Tuning a minibinder against an antibiotic biosynthesis monooxygenase

The target, an antibiotic biosynthesis monooxygenase from Stappiaceae (possibly a single domain): MTTPCLELVVFKVKDRARARIARRAAQDVVRNYEGFLSWSAYEACDDAGLFADVVMWRDLATAKAAGQKVISDPGFKAIMAEIDGLVSMAHYTADRMVEAETSAAA

The starting design, an 82-residue minibinder: MSEAEKIAKKLIKLLREGKYEEVIKIIAEVKEASLDLFKAVRDEQKKLAEKWVKKRKESGDPEVEEIAVASIAAQYALFLMA

Folding the sequences together gives this model.
């Protein structure tokens, strides 16, 4: 039994255009890691150069193993070089999801 | 100089040398040995990362850039292994 793990990373970048390219390259590499499920990449609406990544892993163990692997992965070097500040990083498990009511038919 | 600061600077040095497995080993050993020391190392690494990020904005020196990148990488590793 596995409990999916949400990894949230919030960081500032030196240059938005270069960081976008570097992040996409990192996504192409990390998507092949054991336990990888998805990587949703975001940019802050009101703070240029503030990025957020939501990465889903099969479980916390695979998320932590991936974290150790990325430190030495050449495919992660470009995005690491664009980081201008690491605001936060943490791992989360789901509590409860509430969706918009589907009574749009009402 | 504090033990936490010595460890944080060592992590930067090892990352610049490409000794990634040794970095992972040190972080794991520190965390297992003392949660207080681990947290202190993390705090010192944040300070170092901020210092070097500021220095790279003021300098075009490739060595400063390399140290700044290694400082961020060390901070990243400490977050990931928490």
């Amino acid at each position: 039994m596995t409990t999916p793990c949400l990894e949230l990373v919030v960081f500032k970048v030196k240059d938005r255009a270069r960081a976008r390219i570097a992040r996409r390259a990192a996504q192409d590499v990390v998507r092949n890691y054991e336990g990888f499920l998805s990587w949703s990449a975001y940019e802050a609406c009101d703070d240029a150069g503030l990025f957020a990544d939501v990465v889903m892993w099969r479980d916390l163990a695979t998320a932590k193993a991936a974290g150790q692997k990325v430190i030495s992965d050449p495919g992660f070097k470009a995005i690491m070089a664009e980081i201008d500040g690491l605001v936060s990083m943490a791992h989360y498990t789901a509590d409860r999801m509430v969706e918009a009511e589907t009574s749009a038919a009402a | 100089m504090s033990e936490a600061e010595k460890i944080a600077k060592k992590l930067i040095k090892l990352l610049r040398e490409g000794k990634y497995e040794e970095v992972i080993k040190i972080i794991a050993e520190v965390k297992e040995a003392s949660l207080d020391l681990f947290k202190a190392v993390r705090d010192e690494q944040k300070k170092l990362a901020e210092k070097w990020v500021k220095k790279r904005k003021e300098s075009g020196d490739p060595e400063v850039e390399e140290i700044a990148v290694a400082s961020i990488a060390a901070q990243y590793a400490l977050f990931l292994m928490a």

The site has a largely nonpolar middle, formed by the target's helical residues G67, I71, F76 and M80, loop residues I83 and L86, and strand residue M89. Binder helix 4 lies across it. On one side, binder helix 3 meets the target's charged loop residues K14 and D84. On the other, binder helix 2 rests against target Q68, I71 and S72.

All structures and binding outcomes here are computational predictions, and none has been measured. Each round mutates the best design so far, the incumbent, and is judged against it.

Round 1. Binder V53, on helix 3, rests against target D84. What does V53Y do? Prediction: computed binding is about the same, and the starting design stays. Tyrosine keeps that contact, reaches target G85 and hydrogen-bonds to the backbone of target L86. Contacts elsewhere come and go, which may offset these additions.

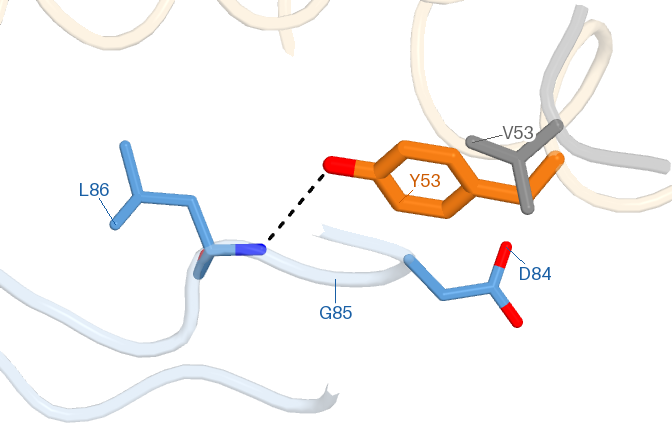
V53Y near target D84, G85 and L86, with the old side chain in gray, the new one in orange and target residues in blue. Only one of the repeated predictions is pictured each time, with dashes for its possible hydrogen bonds; the discussion ignores those that don't recur across predictions.

Round 2. Binder R56 lies against target K14, forms a salt bridge with D84 and hydrogen-bonds to the backbone of I83, a target residue that binder I72 also touches. How does R56W+I72F fare? Prediction: the predicted effect is strongly negative, and the pair is dropped. No reliable bound arrangement emerges. Losing arginine's polar bonds and crowding the loop with rings are both plausible causes, but the mutations cannot be separated.

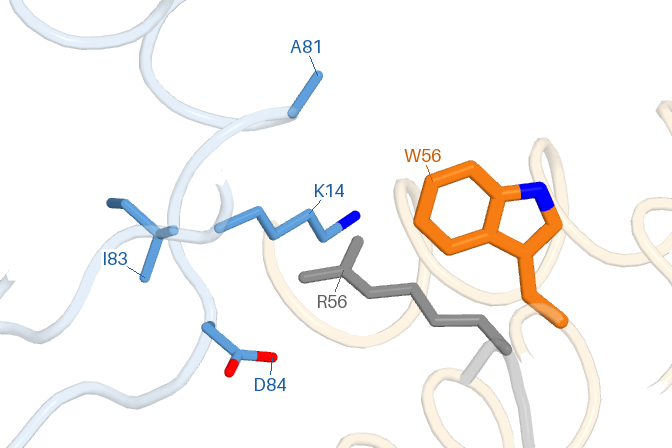
R56W with target K14, A81, I83 and D84.

Round 3. On helix 4, binder E65 forms a salt bridge with target K14, while binder L80 touches target G67 and M89. What comes of E65Y+L80Y? Prediction: computed binding goes down, so neither is kept. Binder Y65 only grazes target K14 and A81. Binder Y80 keeps leucine's partners and adds target H91 and a hydrogen bond to target E7. The lost salt bridge, the added bulk or both may outweigh those gains.

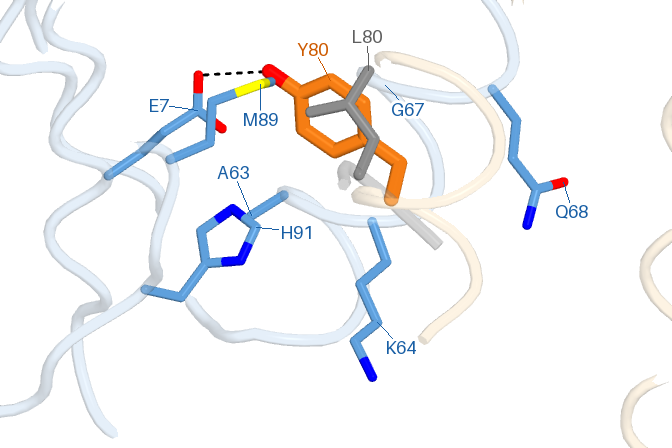
L80Y among target residues including E7, G67, M89 and H91.

Round 4. Binder R56 holds the target loop at I83 and D84, and binder L80 meets target G67 and M89. What about R56N+L80Y? Prediction: predicted binding is much weaker, and the incumbent stands. Binder Y80 finds the same partners as in round 3, but N56 has no lasting contact, and binder V53 and K57 both let go of target D84. This suggests that helix 3 depends on the long arginine, though L80Y may share the blame.

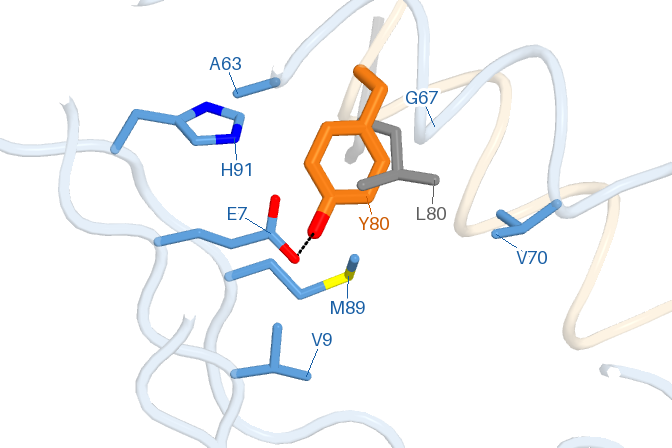
L80Y with target E7, V9, A63, G67, V70, M89 and H91.

Round 5. Binder Y76 sits against target F76, M80, I83 and L86, and binder F79 against target L86 and M89. What happens when Y76M+F79N replaces both rings? Prediction: the pair is predicted to boost binding and becomes the incumbent. Binder M76 touches target F76, M80 and M89, binder N79 keeps target M89, and binder I24 gains target I71. Slimmer side chains may let the helix settle better, even though binder V69 and A73 lose some contact. This round alone cannot divide the credit.

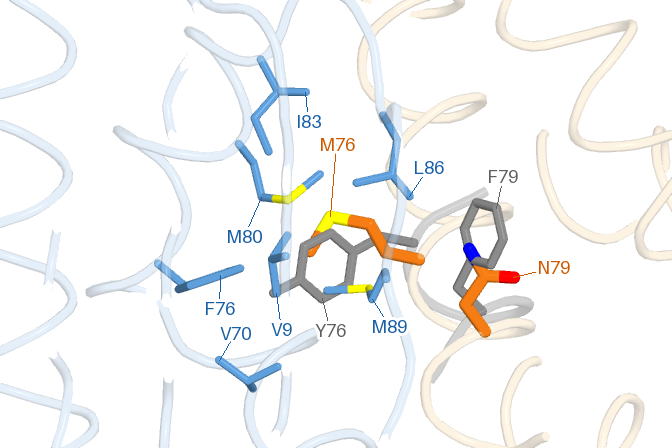
Y76M+F79N among target residues including F76, M80, I83, L86 and M89.

Round 6. Binder V69, on helix 4, now only brushes target M80 and A81. What is the effect of V69Y? Prediction: computed binding goes down sharply, and valine stays. The variant cannot be placed on the target with any certainty. A likely reading is that the gap beside valine is too small for an aromatic ring.

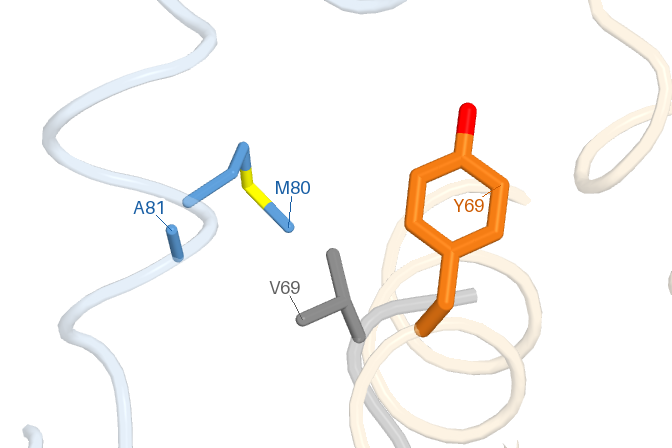
V69Y laid onto the earlier design's pose, beside target M80 and A81.

Round 7. Binder K57, on helix 3, forms a salt bridge with target D84. How does K57R, which keeps the charge, compare? Prediction: predicted binding is stronger, and K57R is carried forward. Arginine retains the bridge and adds a hydrogen bond to the backbone of target D84. Its broad tip offers more hydrogen-bond donors than lysine's, which seems to outweigh coming close to the target's positive K12.

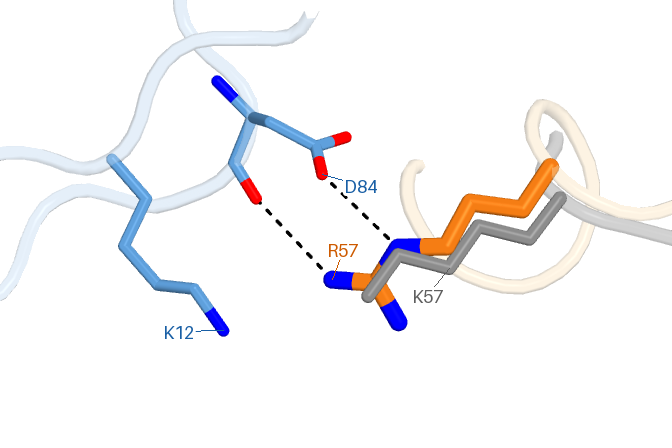
K57R with target K12 and D84.

Round 8. Binder N79 leans on target M89. Where does N79K take the design? Prediction: the mutation is predicted to diminish binding greatly and is set aside. Lysine still touches target M89, while binder I24 loses target I71. A charge beside nonpolar surface may be costly, though the contacts alone do not explain so large a drop.

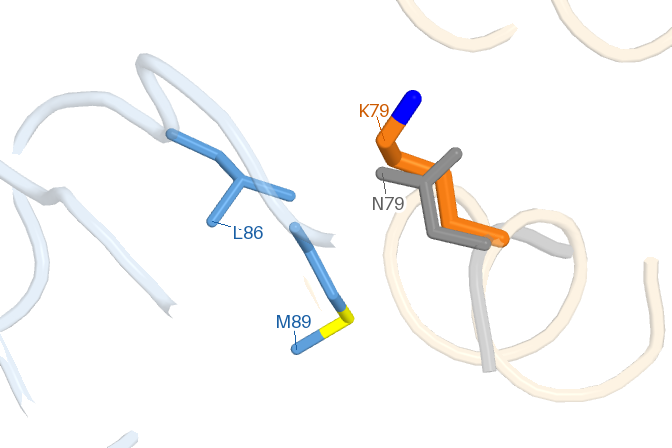
N79K beside target L86 and M89.

Round 9. Binder Y20, on helix 2, covers target I71 and S72. What follows from Y20Q? Prediction: the predicted effect is negative, so tyrosine remains. Glutamine reaches the same residues, but binder I24 slips off target I71. A polar amide is probably a poorer cover for that isoleucine than a ring.

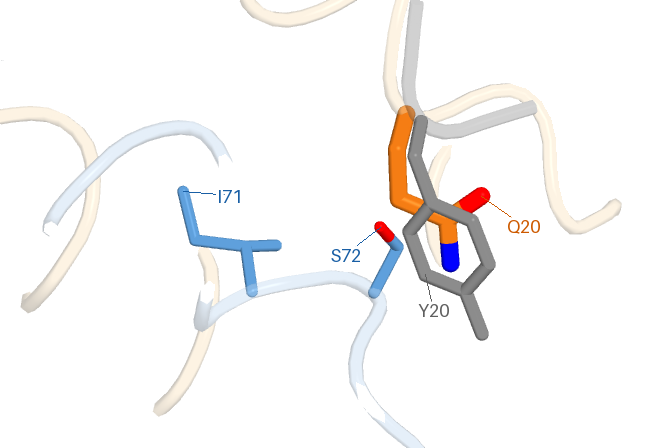
Y20Q with target I71 and S72.

Round 10. Binder L80, near the end of helix 4, contacts target G67 and M89. How does L80K perform? Prediction: predicted binding is weaker, and the incumbent holds. Lysine keeps both contacts, adds target V70 and forms a salt bridge with target E7. That bridge may not repay the cost of stripping water from a charge and fitting a long side chain here.

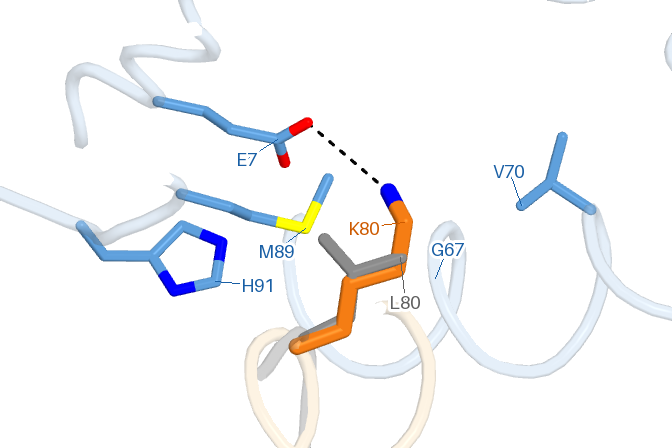
L80K with target E7, G67, V70, M89 and H91.

Round 11. Binder N79 touches target M89. What if N79F restores the starting residue? Prediction: computed binding goes down, and asparagine is retained. Phenylalanine also touches target M89, and binder M76 gains target L86, so the contacts offer no clear explanation. The reversal does isolate part of round 5: with M76 and R57 in the binder, asparagine is favored over the ring.

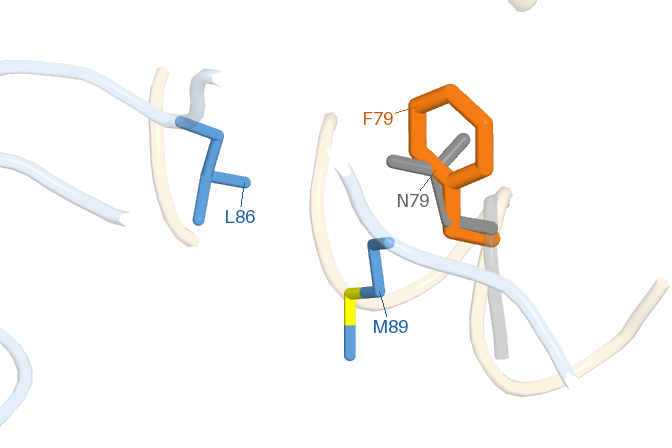
N79F beside target L86 and M89.

Round 12. Binder R56 lies along target K14, pairs with target D84 and now hydrogen-bonds to the target backbone at A81 and I83. What does R56K change? Prediction: it is predicted to diminish binding and is not kept. Lysine preserves the salt bridge but loses those backbone bonds, and binder R57 loses its own to target D84. Charge alone appears insufficient, and arginine's hydrogen bonding probably matters too.

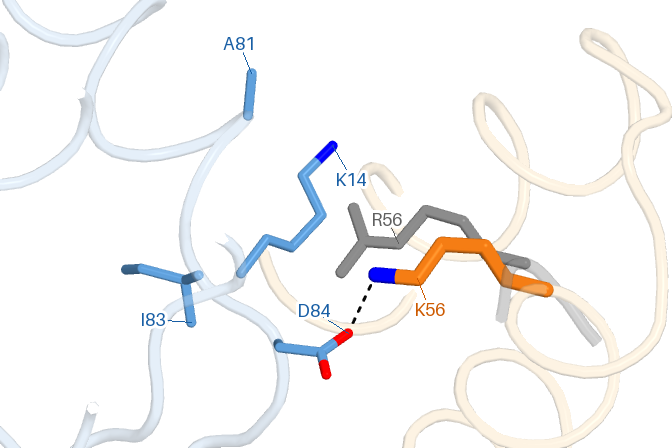
R56K with target K14, A81, I83 and D84.

Round 13. Binder L80 sits against target G67 and M89. How does the design respond to L80A? Prediction: computed binding goes up, giving a new incumbent. Alanine touches only target G67, and binder A73 replaces binder I72 against target M80. Glycine has no side chain, so a small partner may let the helices nestle together. That reading also fits the results with lysine and, less directly, tyrosine.

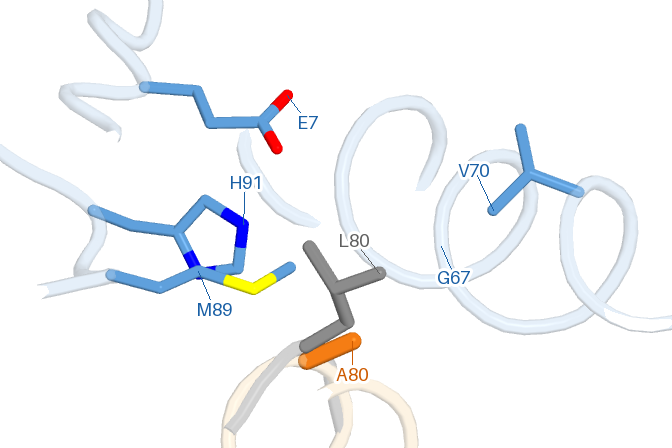
L80A with target E7, G67, V70, M89 and H91.

Round 14. Binder A73, in the middle of helix 4, touches target M80. What does A73W bring? Prediction: the predicted effect is negative, and alanine stays. Tryptophan spreads over target V70, I71, F76 and M80. However, binder R56 and V69 lose their hold on target A81, and binder M76 loses target F76. The large ring seems to win its contacts at its neighbors' expense.

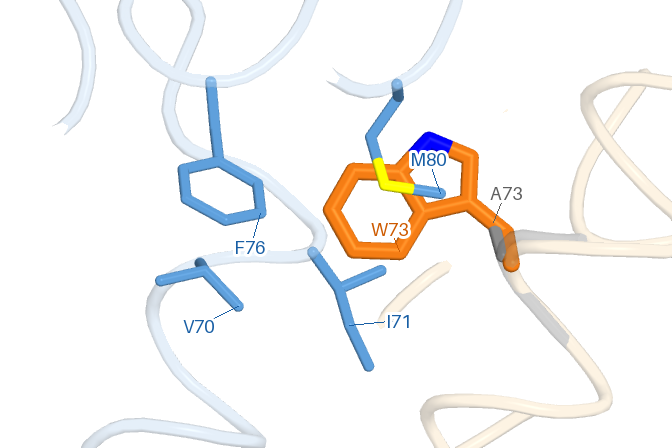
A73W with target V70, I71, F76 and M80.

Round 15. Binder A28, on helix 2, makes no consistent contact with the target. What happens with A28D? Prediction: predicted binding is far weaker, and the mutation is discarded. Aspartate makes no consistent contact either, so direct interactions do not explain the result. The charge might disturb the packing of the binder's own helices, and aspartate is also a poorer helix former than alanine.

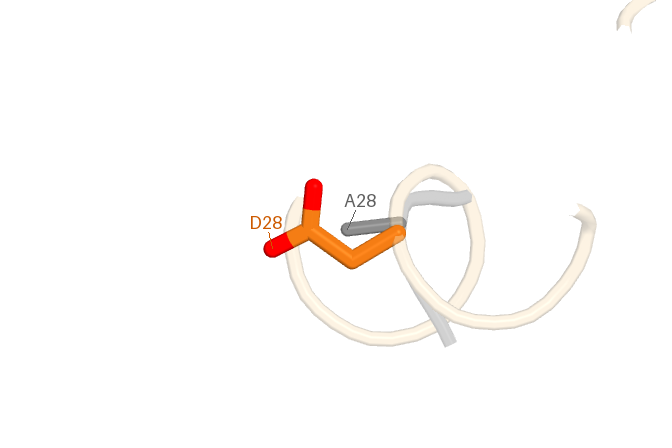
A28D, with no target residue near enough to be drawn.

Round 16. Binder A77, on helix 4, rests on target I71. How does A77V compare? Prediction: computed binding is essentially unchanged, as is the incumbent. Valine meets the same isoleucine, suggesting room for a little more nonpolar bulk but no reward for it.

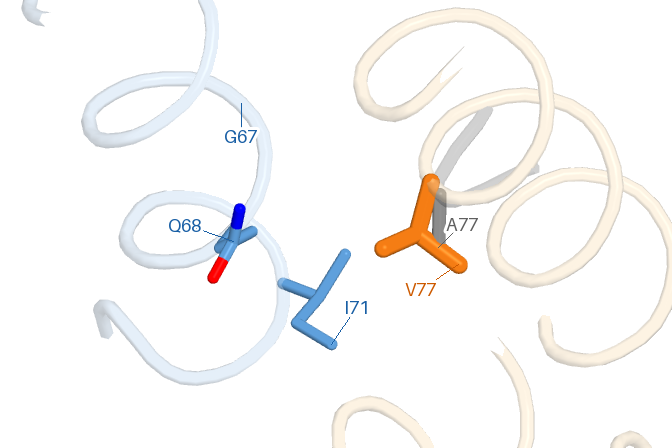
A77V with target G67, Q68 and I71.

Round 17. Binder M76 contacts target F76, M80 and M89. What is the result of M76I? Prediction: the predicted effect is roughly neutral, so methionine stays. Isoleucine keeps target M80 and M89 and trades target F76 for I71, with some reshuffling nearby. This nonpolar patch appears to accept either shape.

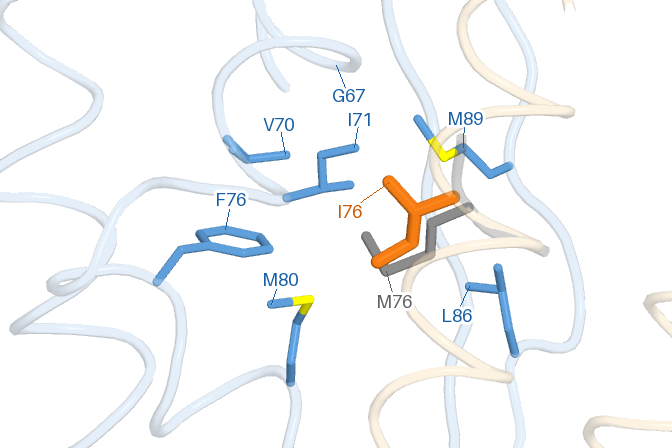
M76I among target residues including I71, F76, M80 and M89.

Round 18. Binder Y20 lies over target I71 and S72. How does Y20L fare? Prediction: predicted binding holds about level, and the incumbent is retained. Leucine keeps both contacts. Binder I24 loses target I71, as it did with glutamine, so that loss alone is unlikely to explain round 9. Nonpolar surface at binder position 20 is the likelier requirement.

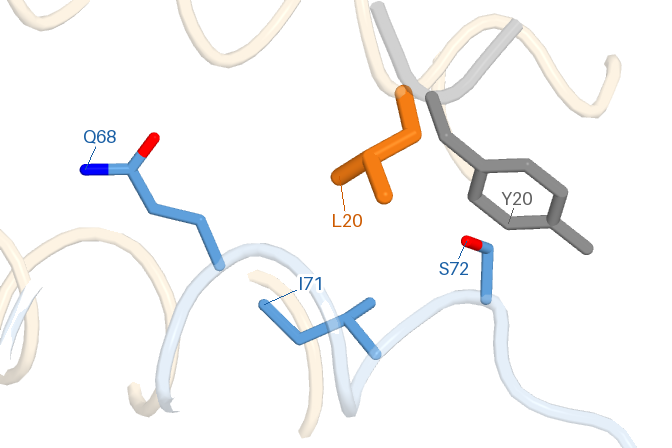
Y20L with target Q68, I71 and S72.

The best design overall carries K57R+Y76M+F79N+L80A, and its predicted binding is much stronger than that of the start.

Its sequence: MSEAEKIAKKLIKLLREGKYEEVIKIIAEVKEASLDLFKAVRDEQKKLAEKWVKKRRESGDPEVEEIAVASIAAQMALNAMA

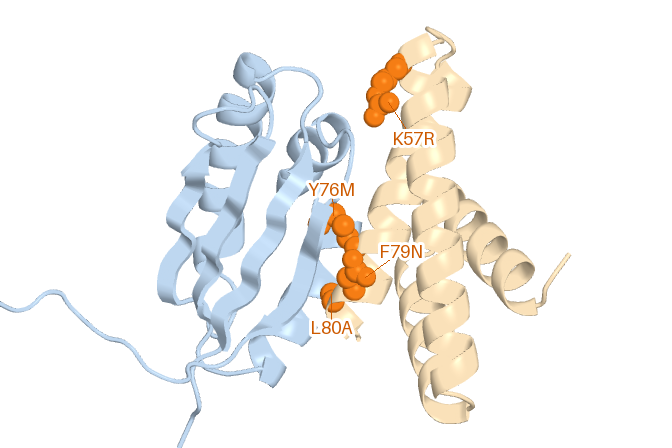
The final complex, with the target in pale blue, the binder in pale orange and the side chains of K57R+Y76M+F79N+L80A as orange spheres.

What does this target want from a binder? At the target loop around D84, the predictions favor arginine at binder positions 56 and 57, where it combines salt bridges with backbone hydrogen bonds that lysine does not make. Binder E65 pairs with target K14 nearby, though its contribution is not tested alone.

Across the nonpolar middle, they favor modest side chains on binder helix 4: methionine or isoleucine at 76, alanine or valine at 77, asparagine at 79, and alanine at 80, opposite target G67. On helix 2, binder position 20 does equally well with tyrosine or leucine over target I71.

The predictions argue against large rings at binder positions 69, 73 and 79, lysine at 79 or 80, glutamine at 20 and aspartate at 28. Extra contacts are an unreliable guide here, and the designs with the strongest computed binding pair a compact helix face with an arginine grip on the target loop.